# Sequence edits in a nanobody designed against a C40 family peptidase

The target was a C40 family peptidase from Bacteroidota.

Target sequence: MLNHRLLTFLESWYGTRYRYGGIDSTGIDCSAFVQSFLVTLYGVMLPRTSQEQFTQCRKIKKSALQEGDLVFFRTQRKKAVSHVGVYLRNNKFAHASTSSGVMISDLDESYYSARFAGAGRYRMENESSR

Starting nanobody (binder) sequence: QVQLVESGGGLVQVGGSLRLSCVVSGSISRLLLIGWYRQAPGKRREMVADILGDSPPDYAGSVKGRFTISRDNAKKTSYLQMNNVKPEDTGVYYCRLASVGDYWGQGTQVTVSS

Computed backbone of the complex, before any changes:
């Protein structure tokens, strides 16, 4: 179940338009949104671009996704990662989409499933497993 | 202030259908998480279905293919269409809104009889 602090953050950004290179509420791009998400909710600093975020993350399997993990996509013909979002739960992820701005989408939707490039983790491992 | 009012509960025969409604009132600009939960006697409250943002709905495995959640943003209303109901669907059904706060309705009883 998503906590109140996370839902409040999502509500404040929801529908914010996409702007290449954008970093604020007047327009934000995919990797900047992910930066804002992780720093605000988890105190985690990320590289600026989606490719750097992908290169520097701890790679994880799609089946191991948890809240706050990053999901990466290749939305262009190039091999490079070109899009990123933050995993929430039940295959849902939040991202700044080029067509609709900040929104929540599903990894099982054909568009995102076909373009999935990998998953990564930046959050420090929780000691609660002991 | 935000208030949630459920309606549409009642007695329904096994295999029948019922439509629950939840009207949201008060000062709220967005319904980010809208859901339906249920609680049978002696059991924990469980998720039945929810919608997060504009993403496809999620369903509990026990209701997939039988129940459908939907919403009408203009009316600030959530719906749960219950088809082909079973005895195990008996319980109190609660709507939930988690946006500005975490709000629950008072619940509406659904009783499935043979």
């Amino acid at each position: 179940m998503l906590n109140h602090r996370l839902l409040t953050f999502l509500e404040s950004w929801y529908g914010t338009r996409y702007r290449y290179g954008g970093i604020d509420s007047t327009g934000i791009d995919c990797s900047a949104f992910v930066q804002s998400f992780l720093v605000t909710l988890y105190g985690v600093m990320l590289p600026r671009t989606s490719q750097e975020q992908f290169t520097q993350c701890r790679k994880i399997k799609k089946s191991a996704l948890q809240e706050g993990d990053l999901v990466f996509f290749r939305t262009q013909r190039k091999k490079a990662v070109s899009h990123v979002g933050v995993y929430l739960r039940n295959n849902k992820f939040a991202h700044a989409s080029t067509s609709s701005g900040v929104m929540i989408s599903d990894l099982d939707e054909s568009y995102y499933s076909a373009r999935f490039a990998g998953a990564g983790r930046y959050r420090m491992e929780n000691e609660s497993s002991r | 202030q935000v208030q949630l009012v459920e309606s549409g509960g009642g007695l329904v025969q096994v295999g029948g259908s019922l439509r629950l409604s939840c009207v949201v009132s008060g000062s709220i600009s967005r319904l980010l998480l809208i859901g339906w939960y249920r609680q049978a006697p002696g059991k924990r409250r469980e998720m039945v279905a929810d919608i997060l943002g504009d993403s496809p709905p999620d369903y509990a495995g026990s209701v997939k293919g039988r129940f459908t959640i939907s919403r009408d943003n203009a009316k600030k209303t959530s719906y749960l269409q219950m088809n082909n109901v079973k005895p195990e669907d008996t319980g109190v059904y609660y709507c939930r809104l988690a946006s500005v706060g975490d709000y629950w309705g008072q619940g509406t009883q659904v009783t499935v009889s043979s």

All structures and binding changes described here were predicted by computation, and none was observed experimentally.

Variant 1. D50S replaced a CDR2 aspartate that formed a salt bridge with target R89. The edit was predicted to weaken the interaction relative to the starting design. S50 made no steady contact, and binder R30 lost its hydrogen bond to the backbone of target Y14. Removing the charge pair probably explained the loss, and D50 was kept.

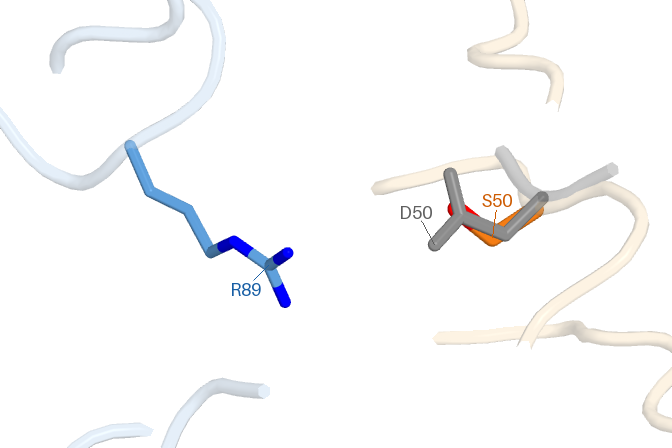
D50S near target R89, with the old side chain gray, the new one orange and target residues blue, as in all close-ups. These views use one predicted model apiece and draw its polar contacts as dashes; the discussion ignores those that don't recur across predictions.

Variant 2. R96Y replaced a CDR3 arginine that rested against target M1. Introducing it raised predicted binding above that of the starting design. Y96 also lay against M1, and its uncharged ring may have suited methionine better. Binder S99 gained hydrogen bonds to target H4 and E11, and binder L52 reached target K92, although binder R30 lost its bond to target Y14 and binder L32 left target L7. This became the best design so far.

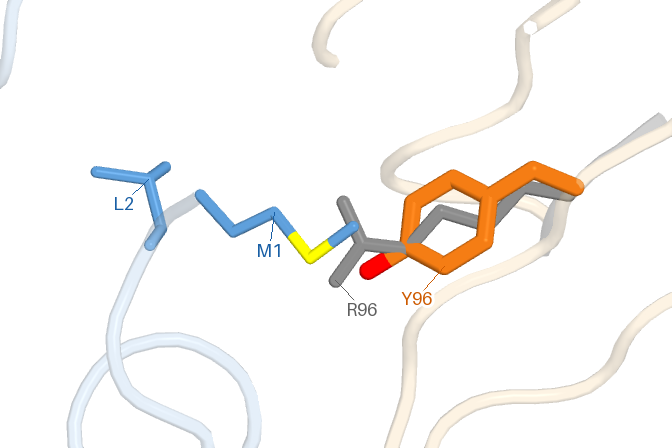
R96Y with target M1 and L2.

Variant 3. G53A added a methyl group to a CDR2 glycine that only grazed target Y14 and I104. The binder showed a loss in computed affinity relative to the best design so far. A53 contacted both residues, but binder L32 gave up target L10 and Y14 for L7. A side chain here may have displaced L32 from a more favorable position. G53 was kept.

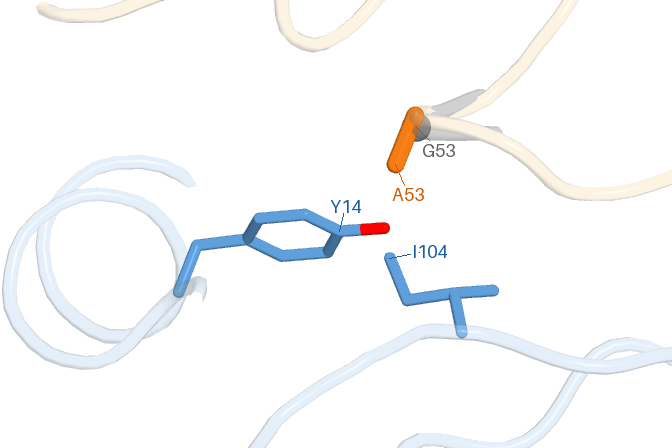
G53A with target Y14 and I104.

Variant 4. S99G replaced a CDR3 serine that hydrogen-bonded to target E11 and, through its backbone, to target H4. Modelled binding deteriorated. G99 exchanged both bonds for a backbone hydrogen bond to target T8, and binder W104 lost contact with target M1. The missing bond between the hydroxyl and E11 was a likely cause. S99 was kept.

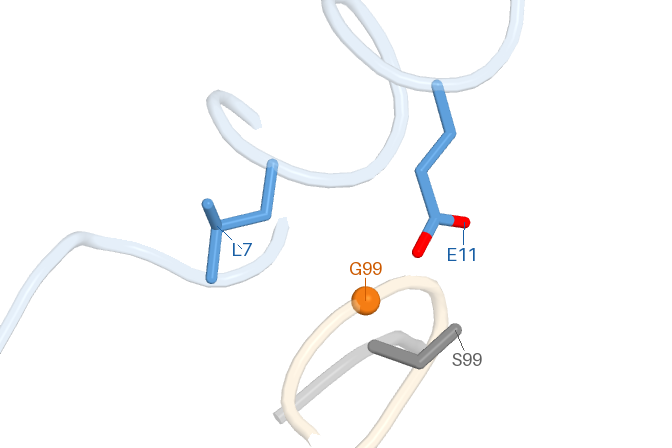
S99G with target L7 and E11.

Variant 5. D58S replaced a CDR2 aspartate that formed salt bridges with target R89 and K92 and a hydrogen bond with target N90. Predicted binding was worse than that of the best design so far. S58 merely rested against N90, and binder S99 lost its backbone bond to target H4. This basic patch apparently favored a negative charge, and D58 was kept.

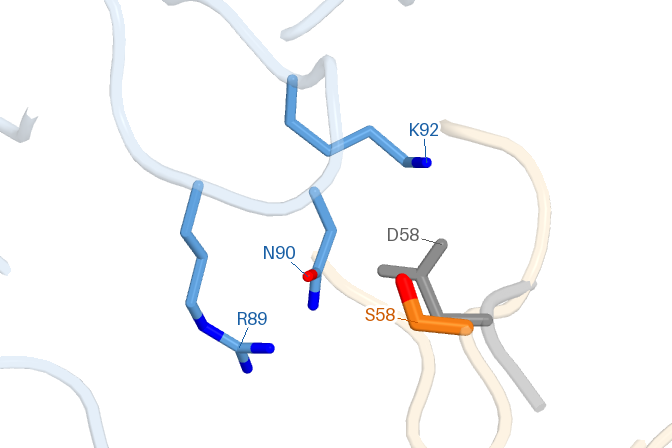
D58S with target R89, N90 and K92.

Variant 6. D54W replaced a CDR2 aspartate that hydrogen-bonded to target Y14 through both backbone and side chain. The variant was a weaker predicted hit than the best design so far. W54 retained the backbone bond and lay against Y14, but binder R30 no longer did. The bulky ring probably failed to compensate for that loss and the missing side-chain bond. D54 was kept.

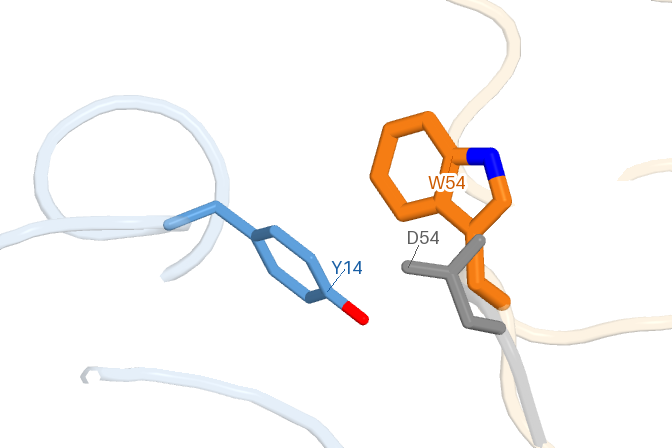
D54W with target Y14.

Variant 7. D102R reversed the charge of a CDR3 aspartate that touched and hydrogen-bonded to target H4. The edit left the predicted interaction about as strong as before. R102 bonded instead to the backbone of target L2, binder R30 and V100 gained contact with target E11, and binder S99 lost its backbone bond to H4. Gains and losses may have cancelled, and the edit was not carried forward.

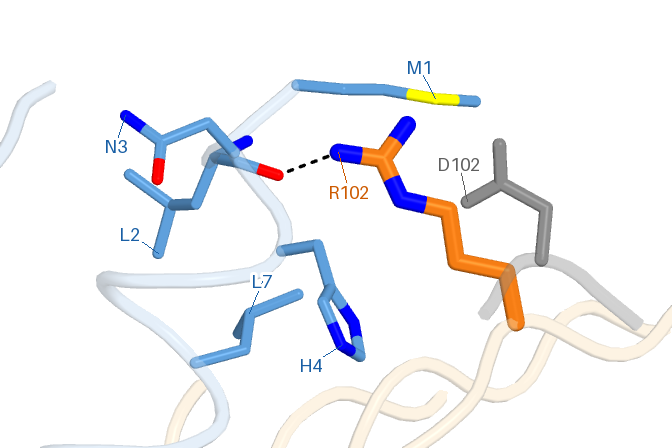
D102R with target M1, L2, N3, H4 and L7.

Variant 8. G101T replaced a CDR3 glycine that made only marginal contact with target H4. Introducing it raised predicted binding. T101 still only brushed H4, so its own contacts did not explain the gain. Elsewhere, binder L32 reached target I104 and binder V100 reached target T8, perhaps because the branched threonine restricted the loop and adjusted the fit. G101T joined R96Y in the best design so far.

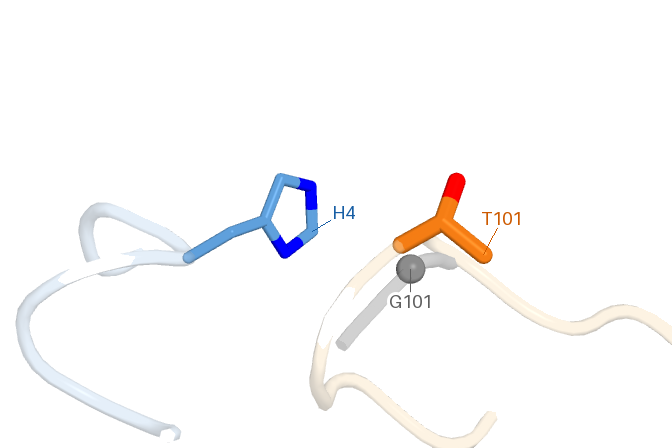
G101T with target H4.

Variant 9. A98G removed the methyl group of a CDR3 alanine that lightly touched target H4, L7 and E11. The binder showed a gain in computed affinity over the best design so far. G98 grazed L7 and E11, and binder L33 gained contact with target L2, while binder S99 lost its backbone bond to H4 and binder V100 left target T8. These contacts offered no clear explanation, although glycine may have relieved loop strain. A98G was carried forward with R96Y and G101T.

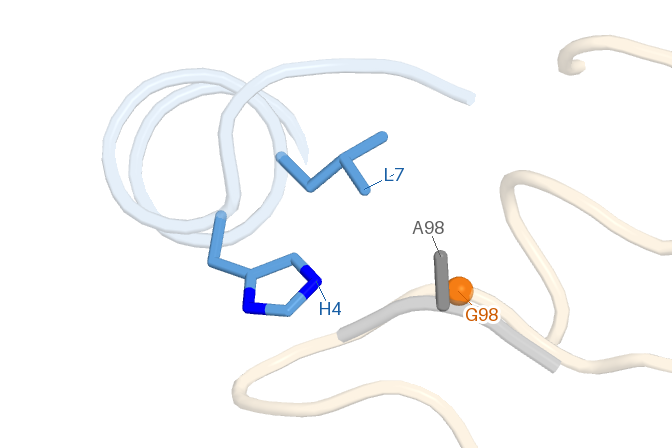
A98G with target H4 and L7.

Variant 10. G53I placed a branched side chain on the CDR2 glycine that skimmed target Y14 and I104. Modelled binding deteriorated. I53 lay against Y14, and binder L33 and Y37 gained interactions with target M1. However, binder R30 no longer rested on Y14, and binder L32 again exchanged target L10 and Y14 for L7. As with alanine, filling this space seemed to dislodge useful neighboring contacts. G53 was kept.

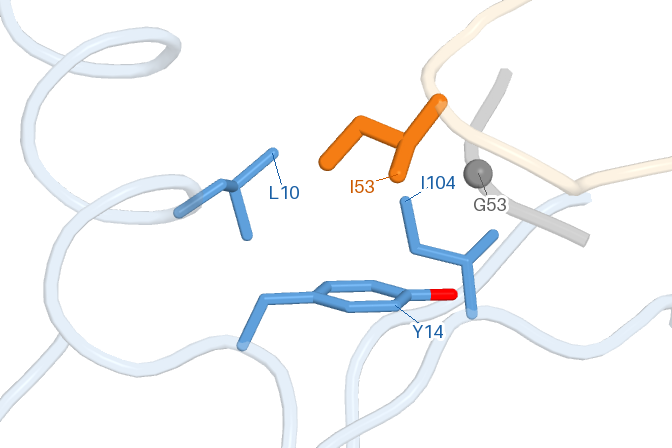
G53I with target L10, Y14 and I104.

Variant 11. D50Y put an aromatic ring in place of the aspartate paired with target R89. Predicted binding was worse than that of the best design so far. Y50 contacted target M1 and hydrogen-bonded to target N90, but the salt bridge disappeared, and binder D58 also lost its bridge to R89 and its hydrogen bond to N90. Together with D50S, this suggested that position 50 needed its charge. D50 was kept.

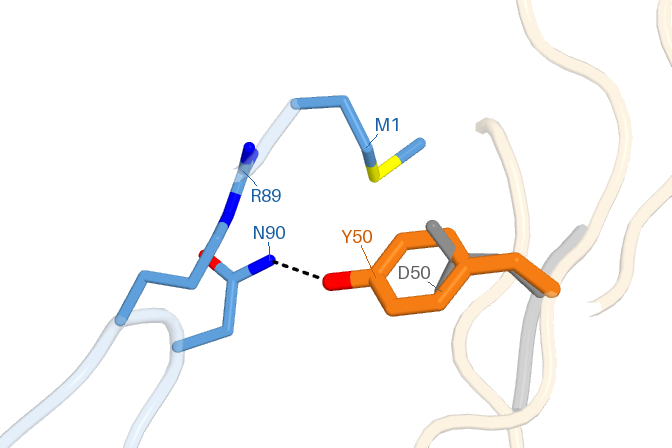
D50Y with target M1, R89 and N90.

Variant 12. S99N substituted an amide for the serine hydroxyl that hydrogen-bonded to target E11. The variant was a weaker predicted hit than the best design so far. N99 made only glancing contact with target L7, T8 and E11, although binder R30 gained a salt bridge with E11. The longer side chain probably could not reproduce the geometry of the serine bond. S99 was kept.

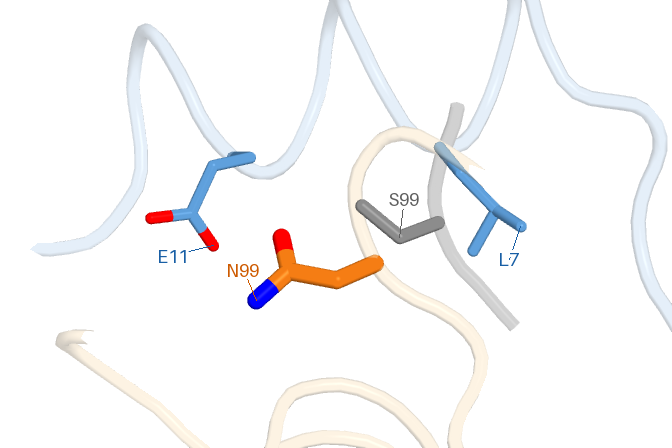
S99N with target L7 and E11.

Variant 13. L52Q replaced a CDR2 leucine that sat against target L2, K92 and I104. The edit was predicted to weaken the interaction greatly. The complex could not be modelled reliably, so no contacts could be assigned to Q52. A polar amide was plausibly a poor match for this largely nonpolar surface. L52 was kept.

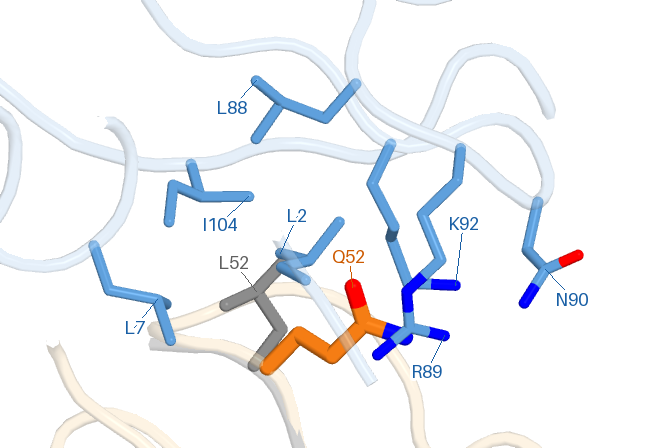
L52Q laid onto the earlier design's pose, with target L2, L7, L88, R89, N90, K92 and I104.

Variant 14. L33F enlarged a CDR1 leucine that contacted target L2 and L7. Introducing it left predicted binding essentially unchanged. F33 preserved both contacts and also reached target R89, suggesting that the site accommodated either hydrophobic side chain and gained little from the extra reach. The edit was not carried forward.

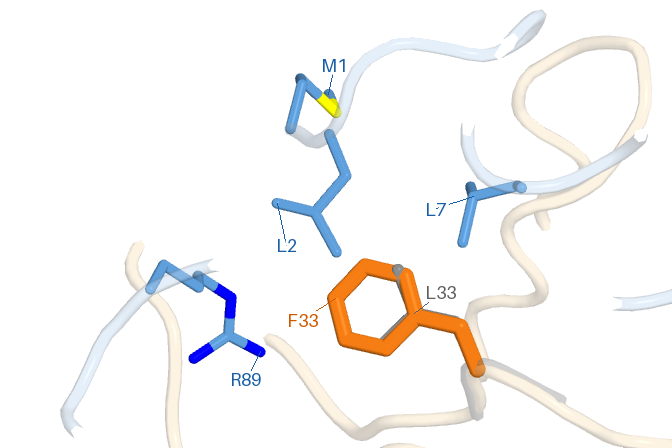
L33F with target M1, L2, L7 and R89.

Variant 15. S99D placed a negative charge where serine hydrogen-bonded to target E11. The binder showed a loss in computed affinity relative to the best design so far. D99 made a backbone hydrogen bond to target H4, but lost the bond to E11 and sat close to its like charge. Loss of that bond, common to all three edits here, was the likely cause, perhaps compounded by repulsion. S99 was kept.

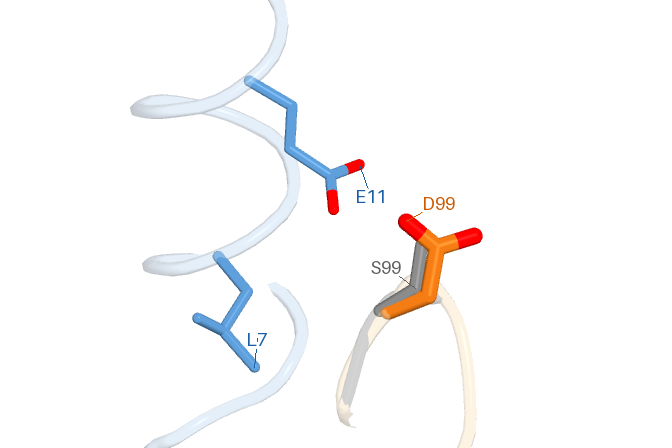
S99D with target L7 and E11.

The best design overall carried R96Y, A98G and G101T, all in CDR3. It was predicted to bind far better than the starting design, and its interface was modelled with confidence.

Final sequence: QVQLVESGGGLVQVGGSLRLSCVVSGSISRLLLIGWYRQAPGKRREMVADILGDSPPDYAGSVKGRFTISRDNAKKTSYLQMNNVKPEDTGVYYCYLGSVTDYWGQGTQVTVSS

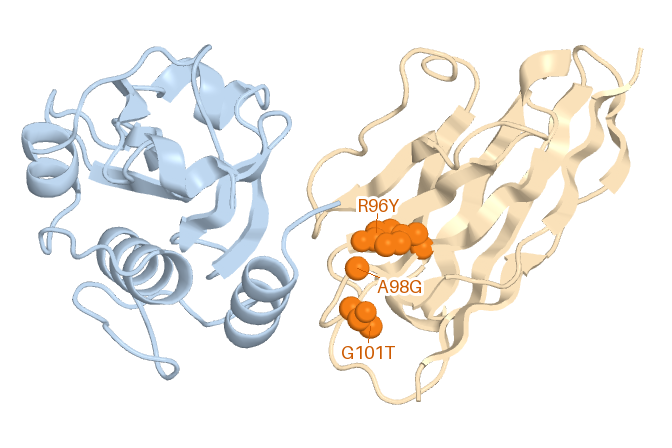
The final complex, with the target pale blue, the binder pale orange and the side chains that differ from the start as orange spheres.

For this target, the predictions favored a binder with acidic residues at positions 50 and 58, both facing target R89 and the latter also K92. They favored hydrophobic side chains at 32, 33 and 52, covering target L2, L7, L10, Y14 and I104, with leucine or phenylalanine acceptable at 33. Short hydrogen-bonding side chains were preferred at 54 (aspartate, to target Y14) and 99 (serine, to target E11), and tyrosine at 96 against target M1. Binder G98 and T101 helped despite little direct contact, possibly by shaping CDR3, while position 102 tolerated either charge. The predictions argued against glutamine at 52, neutral replacements at 50 or 58, a side chain at 53, tryptophan at 54 and loss of the hydroxyl at 99. Added contacts did not reliably help when they displaced existing ones.